Researcher: The target is a STAS domain-containing protein from Desulfonatronovibrio, possibly just one domain of it.

Target sequence: MANFEVSSDSTKAVMNLQGNLNVEHASELHRMILETLQKHEVVQIDMSNVESVDLTFLQLVCALYKEAVRGGKRLIFEPIPHRIVKKAEKMGFTEEYTGGYFWKGDVDA

Starting binder: GPEEEIERILERFERATGRYPLDSPEVREILEELAEALRAAVAEGLDRAVLSRLLDRFDEILWAALRRSQ

Predicted structure:
Amino acid sequence: MANFEVSSDSTKAVMNLQGNLNVEHASELHRMILETLQKHEVVQIDMSNVESVDLTFLQLVCALYKEAVRGGKRLIFEPIPHRIVKKAEKMGFTEEYTGGYFWKGDVDA
Amino acid sequence: GPEEEIERILERFERATGRYPLDSPEVREILEELAEALRAAVAEGLDRAVLSRLLDRFDEILWAALRRSQ
């Protein structure tokens, strides 16, 4: 089950995602993250409790990075479980393949 | 090759999202096929520029479908 917890001050929000992030939740996830980006300069997405992602979520991440750049905002996915980073890389979802619109992938998580 | 296979799947995805809800079994099956095809293309070394264009096409289709579902 996807769940959202937000903690923030005037400039930064941390959103804690958990559960299975898939096509069933795509519209809600997009809306919630985009609204948070509109209210803060920096949004950090904590994926430490995420069980799984699918192709729809991975493309959504790319779309959200594009929106963050357009709005002059900073979007950070950290930490990300290594298994999810690897799944994304295997399907072509890397910063390089998306033209800079994805997480870096090789982080200390 | 891999580019043509992914293009055919994307065409099916586009038609399916015009007919079925995004979270339907029909669309989910196509998304699974797309994920498999992408994995194969990356493993075979499909050119970066080609893959990027295919992902941009996927983004356009998905985004349009999400707007319709809201």

Modeller: All structures and binding effects here are inferred by computation, not observed in experiments.

Researcher: The first step is L22F/D56S, in a binder loop and helix 3. What happens?

Modeller: The variant is predicted to bind more weakly. F22 keeps leucine's contact with target V23 and also reaches T56, but S56 gives up the aspartate's salt bridge to target K66. Losing that charge pair may outweigh the added packing, though the changes are not separated. The starting binder remains the working design.

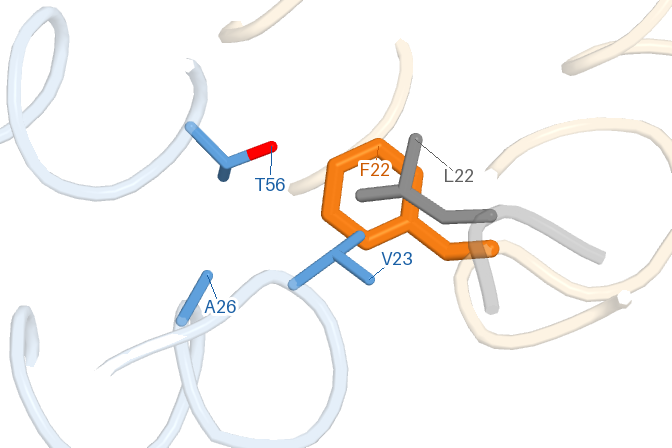
L22F near target V23, A26 and T56, with the old side chain gray, the new one orange and target residues blue. Throughout, dashed lines are the polar contacts of just the one model drawn; only those that persist from model to model count as bonds in the text.

Researcher: What about A35V/V42L in helix 2, together with R48L in helix 3?

Modeller: The predicted effect is strongly negative, and the changes are dropped. In the working design, A35 grazes target L55 and M91, V42 rests on K90 and M91, and R48 forms a salt bridge with target E96. The variant has no reliable placement, so crowding in helix 2 and the missing charge are only possible explanations.

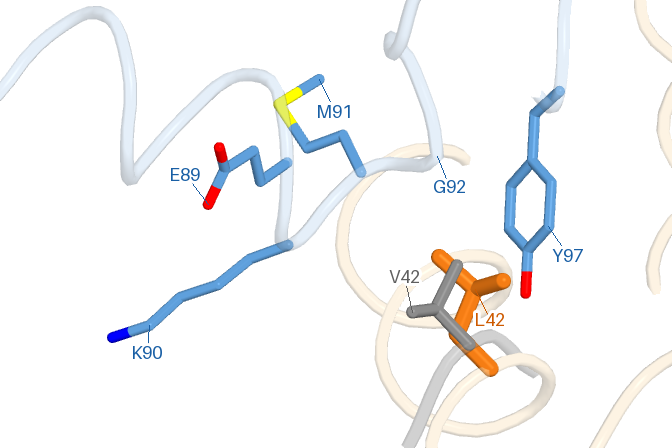
V42L with target K90, M91 and G92.

Researcher: And R39L/L51F, on the same two helices?

Modeller: Predicted binding is about unchanged, so the working design stays. L39 largely loses arginine's packing on target K90 and M91, while F51 keeps target Y97 and adds G92. The backbone of binder L46 gains a hydrogen bond to target Y97, but binder L38 loses its packing on M91. Gains and losses seem to cancel.

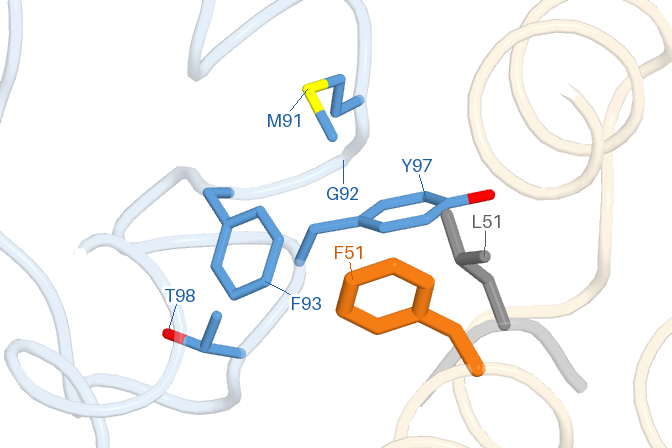
L51F among target M91, G92, F93 and Y97.

Researcher: How does F58L/L62F do, swapping a ring and a leucine along helix 3?

Modeller: It is predicted to bind more weakly and is set aside. L58 still touches target L55 and Q59, and F62 adds target L60 to leucine's partners, T56 and Q59. The contacts alone don't explain the decline, though the original shapes may fit more snugly.

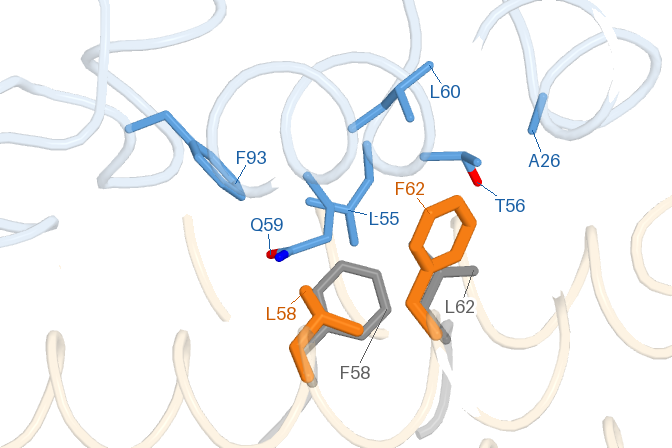
F58L and L62F facing target L55, T56, Q59 and L60.

Researcher: Next is L34V/R48A/F58N, with smaller side chains in helices 2 and 3.

Modeller: Much weaker binding is predicted, so none is kept. Both V34 and N58 lose the original packing on target L55, although N58 hydrogen-bonds to target Q59. A48 retains target Y97 but loses E96 and the salt bridge. Uncovering the target's hydrophobic L55 is a plausible part of the cost.

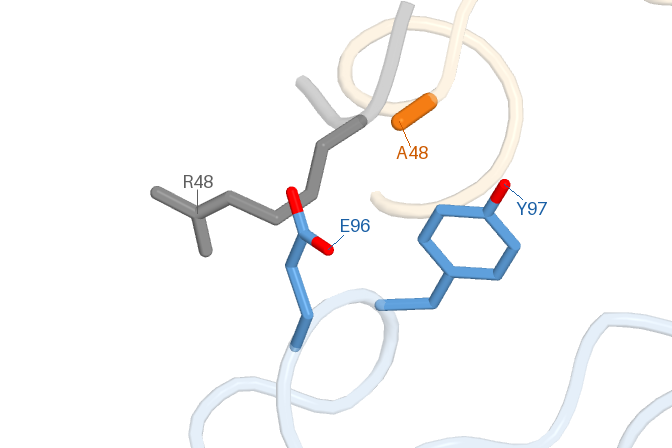
R48A beside target E96 and Y97.

Researcher: What does A40E/D59E do, placing a glutamate on each of those helices?

Modeller: This one is predicted to bind more tightly and becomes the working design. Binder D59 engaged only target Q59. Longer by a methylene, E59 still packs there, lies against target A63 and forms a salt bridge with K66. The backbone of binder L55 also gains a hydrogen bond to target Q59. Position 40 has no steady contact either way, so the extra reach at 59 is the likelier cause.

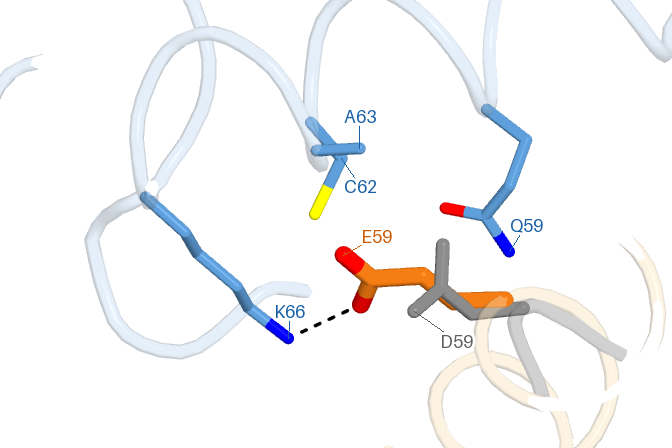
D59E with target Q59, A63 and K66.

Researcher: Then S52D/L66Y, both in helix 3?

Modeller: The predicted effect is negative, and the pair is discarded. D52 packs on target Y97, which serine only brushed, while binder L55 takes over from L51 against that ring. Y66 meets the same target A26 and S27 as leucine. The cause is unclear, though aspartate near the target's acidic E96 could be unfavorable.

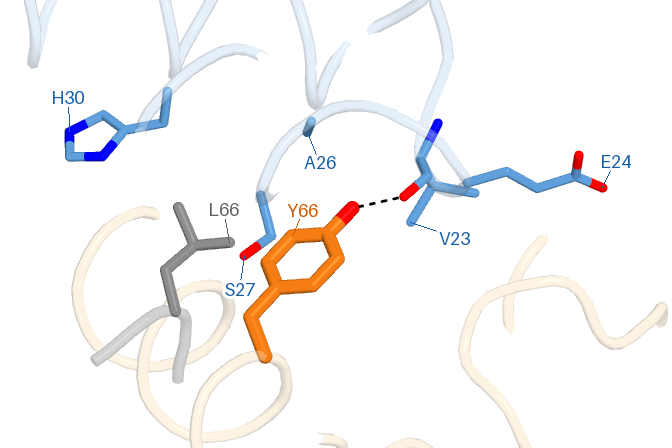
L66Y near target A26, S27 and H30.

Researcher: What comes of L38R in helix 2, paired with F58L?

Modeller: The binder is predicted to bind far more weakly, so the working design stands. Binder L38 normally covers target L55 and M91, and F58 covers target L55 and Q59. No trustworthy complex emerges for the variant. Burying arginine's charge against leucine and methionine would probably be costly, but the smaller residue at 58 may contribute.

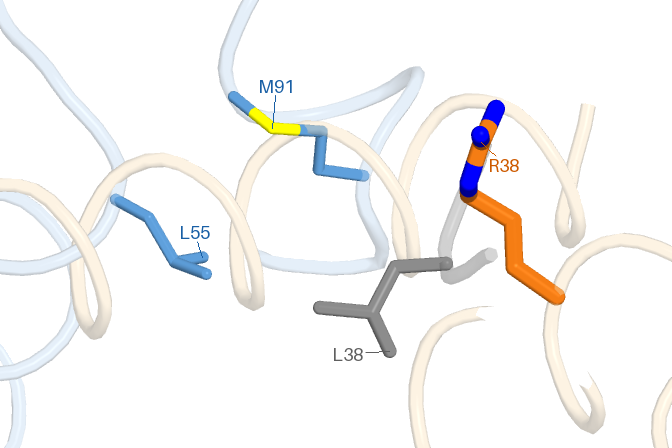
L38R, overlaid on the earlier design's pose, with target L55 and M91.

Researcher: How about R48Q/L51M, early in helix 3?

Modeller: Tighter binding is predicted, and both changes enter the working design. By now, binder R48 packs on target E96 and Y97 without a salt bridge. Q48 preserves that packing, and its amide hydrogen-bonds to the backbone of E96. M51 touches target Y97 as leucine did. The new bond may help, as may methionine's flexibility.

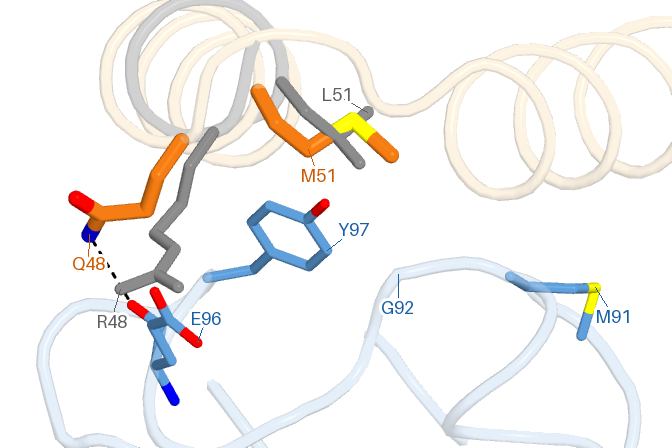
R48Q and L51M near target G92, E96 and Y97.

Researcher: And G18H/R39E/S52I, one change in each helix?

Modeller: The predicted effect is positive, making this the working design. I52 trades serine's hydrogen bond to the backbone of target Y97 for packing on E96 and Y97, a plausible benefit of its hydrophobic bulk. E39 keeps target M91 but loses K90, and position 18 stays out of contact. Binder R28 gains a salt bridge to target E24, while Q48 loses its bond to E96 and both Q48 and M51 leave Y97. With so much rearranging, no single change earns the credit.

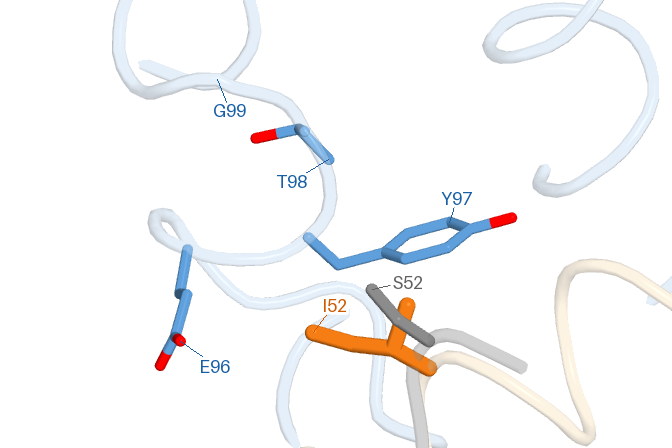
S52I beside target E96, Y97 and T98.

Researcher: What is the outcome for V42I/L62Y, in helices 2 and 3?

Modeller: Predicted binding is much weaker, and neither is adopted. Binder V42 fits against target K90 and M91, and L62 against T56, Q59 and L60. The variant's position is too uncertain to give new contacts. Every enlargement so far at either site has accompanied a decline, which suggests limited room, although none came alone.

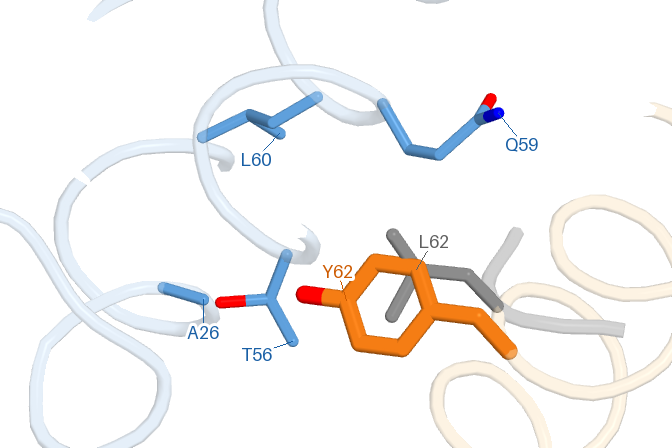
L62Y with target T56, Q59 and L60.

Researcher: Take L31K in helix 2, with L66Q/S69E late in helix 3.

Modeller: The predicted effect is severely negative, so they are left out. Binder L31 sits on target V23, L66 on A26, S27 and H30, and S69 hydrogen-bonds to S27. The model cannot place the variant with confidence. Turning both leucines polar probably removes useful hydrophobic packing.

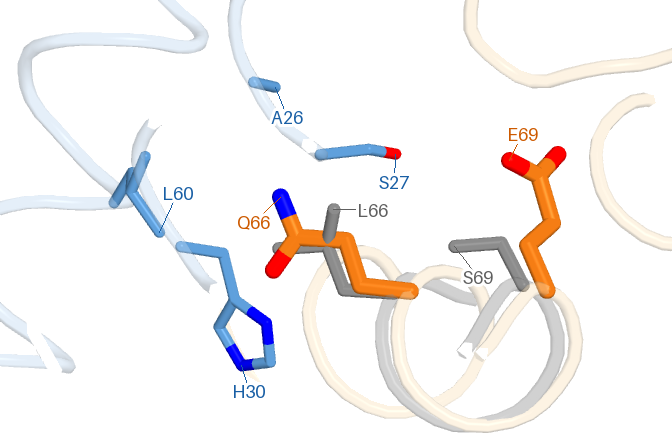
L66Q and S69E, overlaid on the earlier design's pose, near target A26, S27 and H30.

Researcher: What about A35L/L38E in helix 2, plus L66F?

Modeller: This variant is predicted to bind much more weakly, and the working design is retained. Binder A35 and L38 both lie against target L55, with L38 also on M91 and L66 on A26, S27 and H30. No dependable arrangement is found for the variant. A charge at 38 likely suits that oily patch poorly, and the larger residues at 35 and 66 may also fit badly.

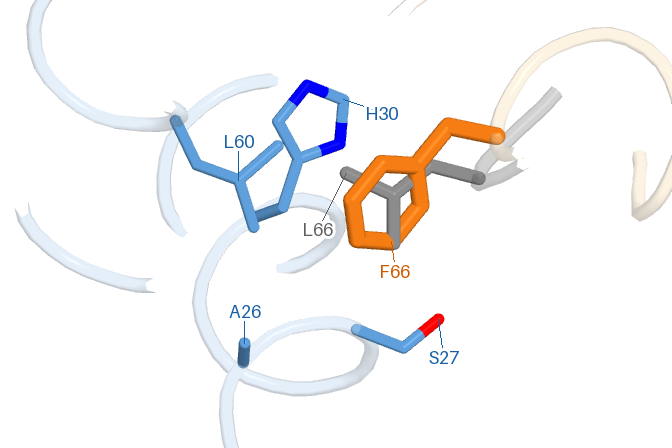
L66F with target A26, S27, H30 and L60.

Researcher: How does G1S/L22I/V50I fare, at the binder's N-terminus, in a loop and in helix 3?

Modeller: The predicted effect is neutral, so nothing is carried forward. Positions 1 and 50 have no lasting target contact before or after. L22 only skims target V23, and I22 skims V23 and S27. Binder S69 loses its hydrogen bond to S27 with no apparent penalty.

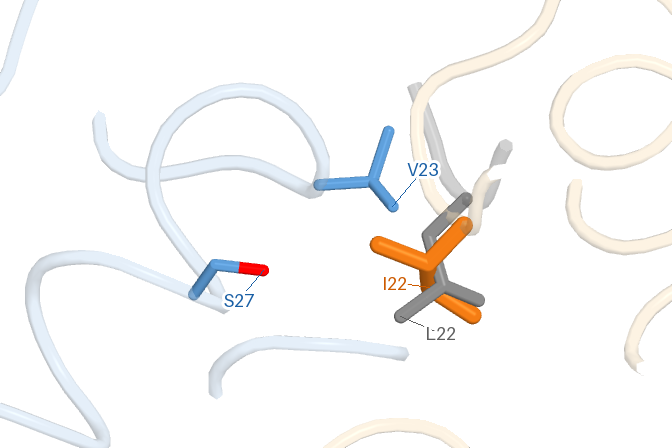
L22I near target V23 and S27.

Researcher: And G1S/L22I combined with S69A?

Modeller: It is predicted to bind about as tightly as the working design, which stays. S1 remains out of contact, and I22 again grazes target V23 and S27. A69 lacks the hydroxyl that bonded to target S27, so that bond appears dispensable, perhaps because water can replace it.

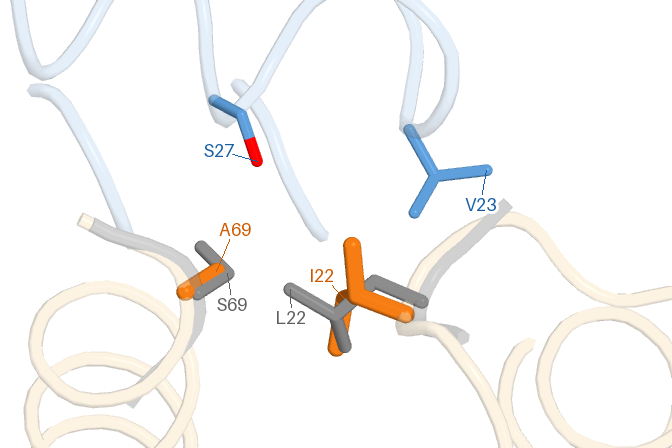
L22I and S69A with target V23 and S27.

Researcher: What follows from A35F/L38S in helix 2 and M51E in helix 3?

Modeller: Far weaker binding is predicted, and the set is rejected. Binder A35 and L38 pack on target L55, L38 also meets M91, and M51 lightly touches M91 and G92. The variant has no credible placement. Serine is probably too small and polar to stand in for L38, though the ring at 35 or the charge at 51 could also interfere.

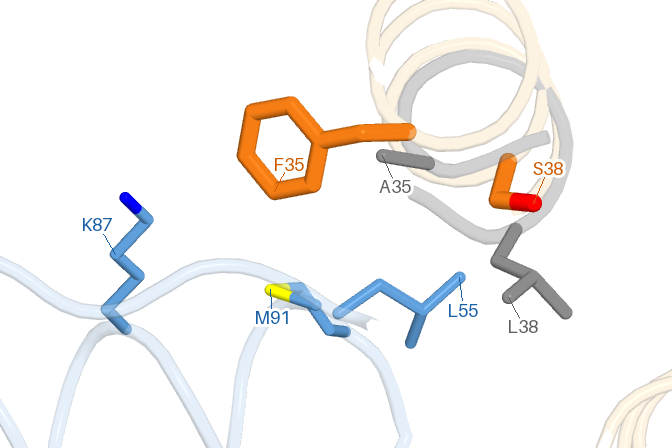
A35F and L38S near target L55, K87 and M91.

Researcher: And L38N/E59D, with Q70R at the binder's C-terminus?

Modeller: The predicted effect is strongly negative, leaving the working design in place. N38 still touches target M91 and hydrogen-bonds to its backbone, but loses target L55, as does binder A35. D59 holds target Q59 yet no longer reaches A63 or K66. R70 gives up glutamine's packing on target H30. The new bond seems a poor exchange for the lost packing and salt bridge.

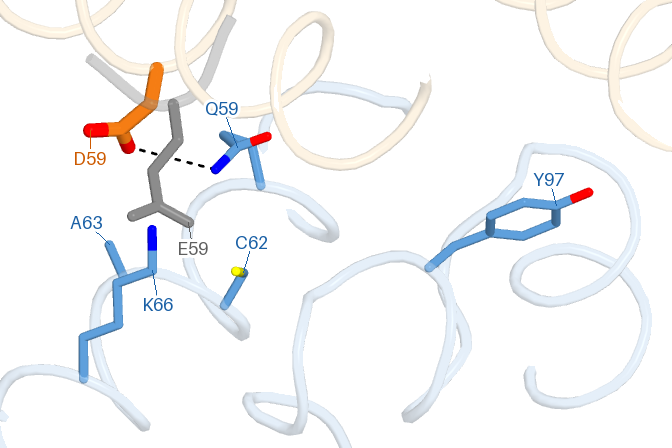
E59D with target Q59, A63 and K66.

Researcher: Which design is best overall?

Modeller: The one carrying G18H/R39E/A40E/R48Q/L51M/S52I/D59E. It is predicted to bind far more tightly than the starting binder, and its interface is modelled with confidence.

Final sequence: GPEEEIERILERFERATHRYPLDSPEVREILEELAEALEEAVAEGLDQAVMIRLLDRFEEILWAALRRSQ

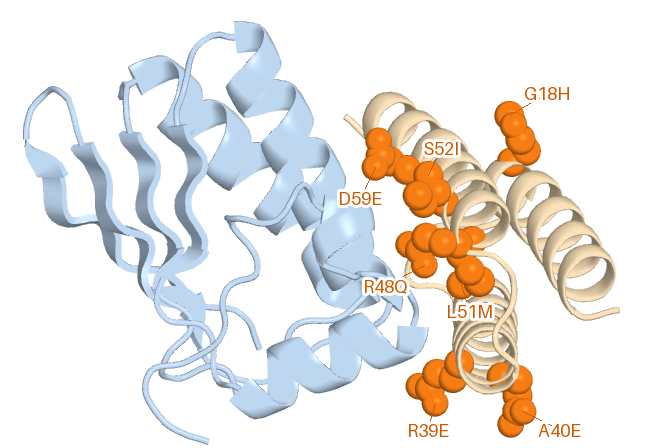
The whole final complex, with the target pale blue, the binder pale orange and side chains that differ from the start as orange spheres.

Researcher: What does this target want from a binder?

Modeller: The predictions favor hydrophobic cover for target L55 and M91, supplied by binder L34, a small A35, L38, V42 and F58. Binder L62 continues it over target T56, Q59 and L60, with W63 and L66 around target H30 and L31 on V23. Near target E96 and Y97, they favor glutamine at 48 and hydrophobic I52 and L55.

Charge appears useful where it has a partner: binder D56 and the longer E59 pair with target K66, and binder R28 with target E24. Binder positions 1, 50 and 69 seem tolerant of mild changes.

Since changes always come in groups, the cautions are inferences. The predictions argue most consistently against polar or charged residues at binder position 38. They also discourage extra bulk at 35, 42 and 62, smaller residues at 58, replacing L66, and removing the acidic side chains that reach target K66.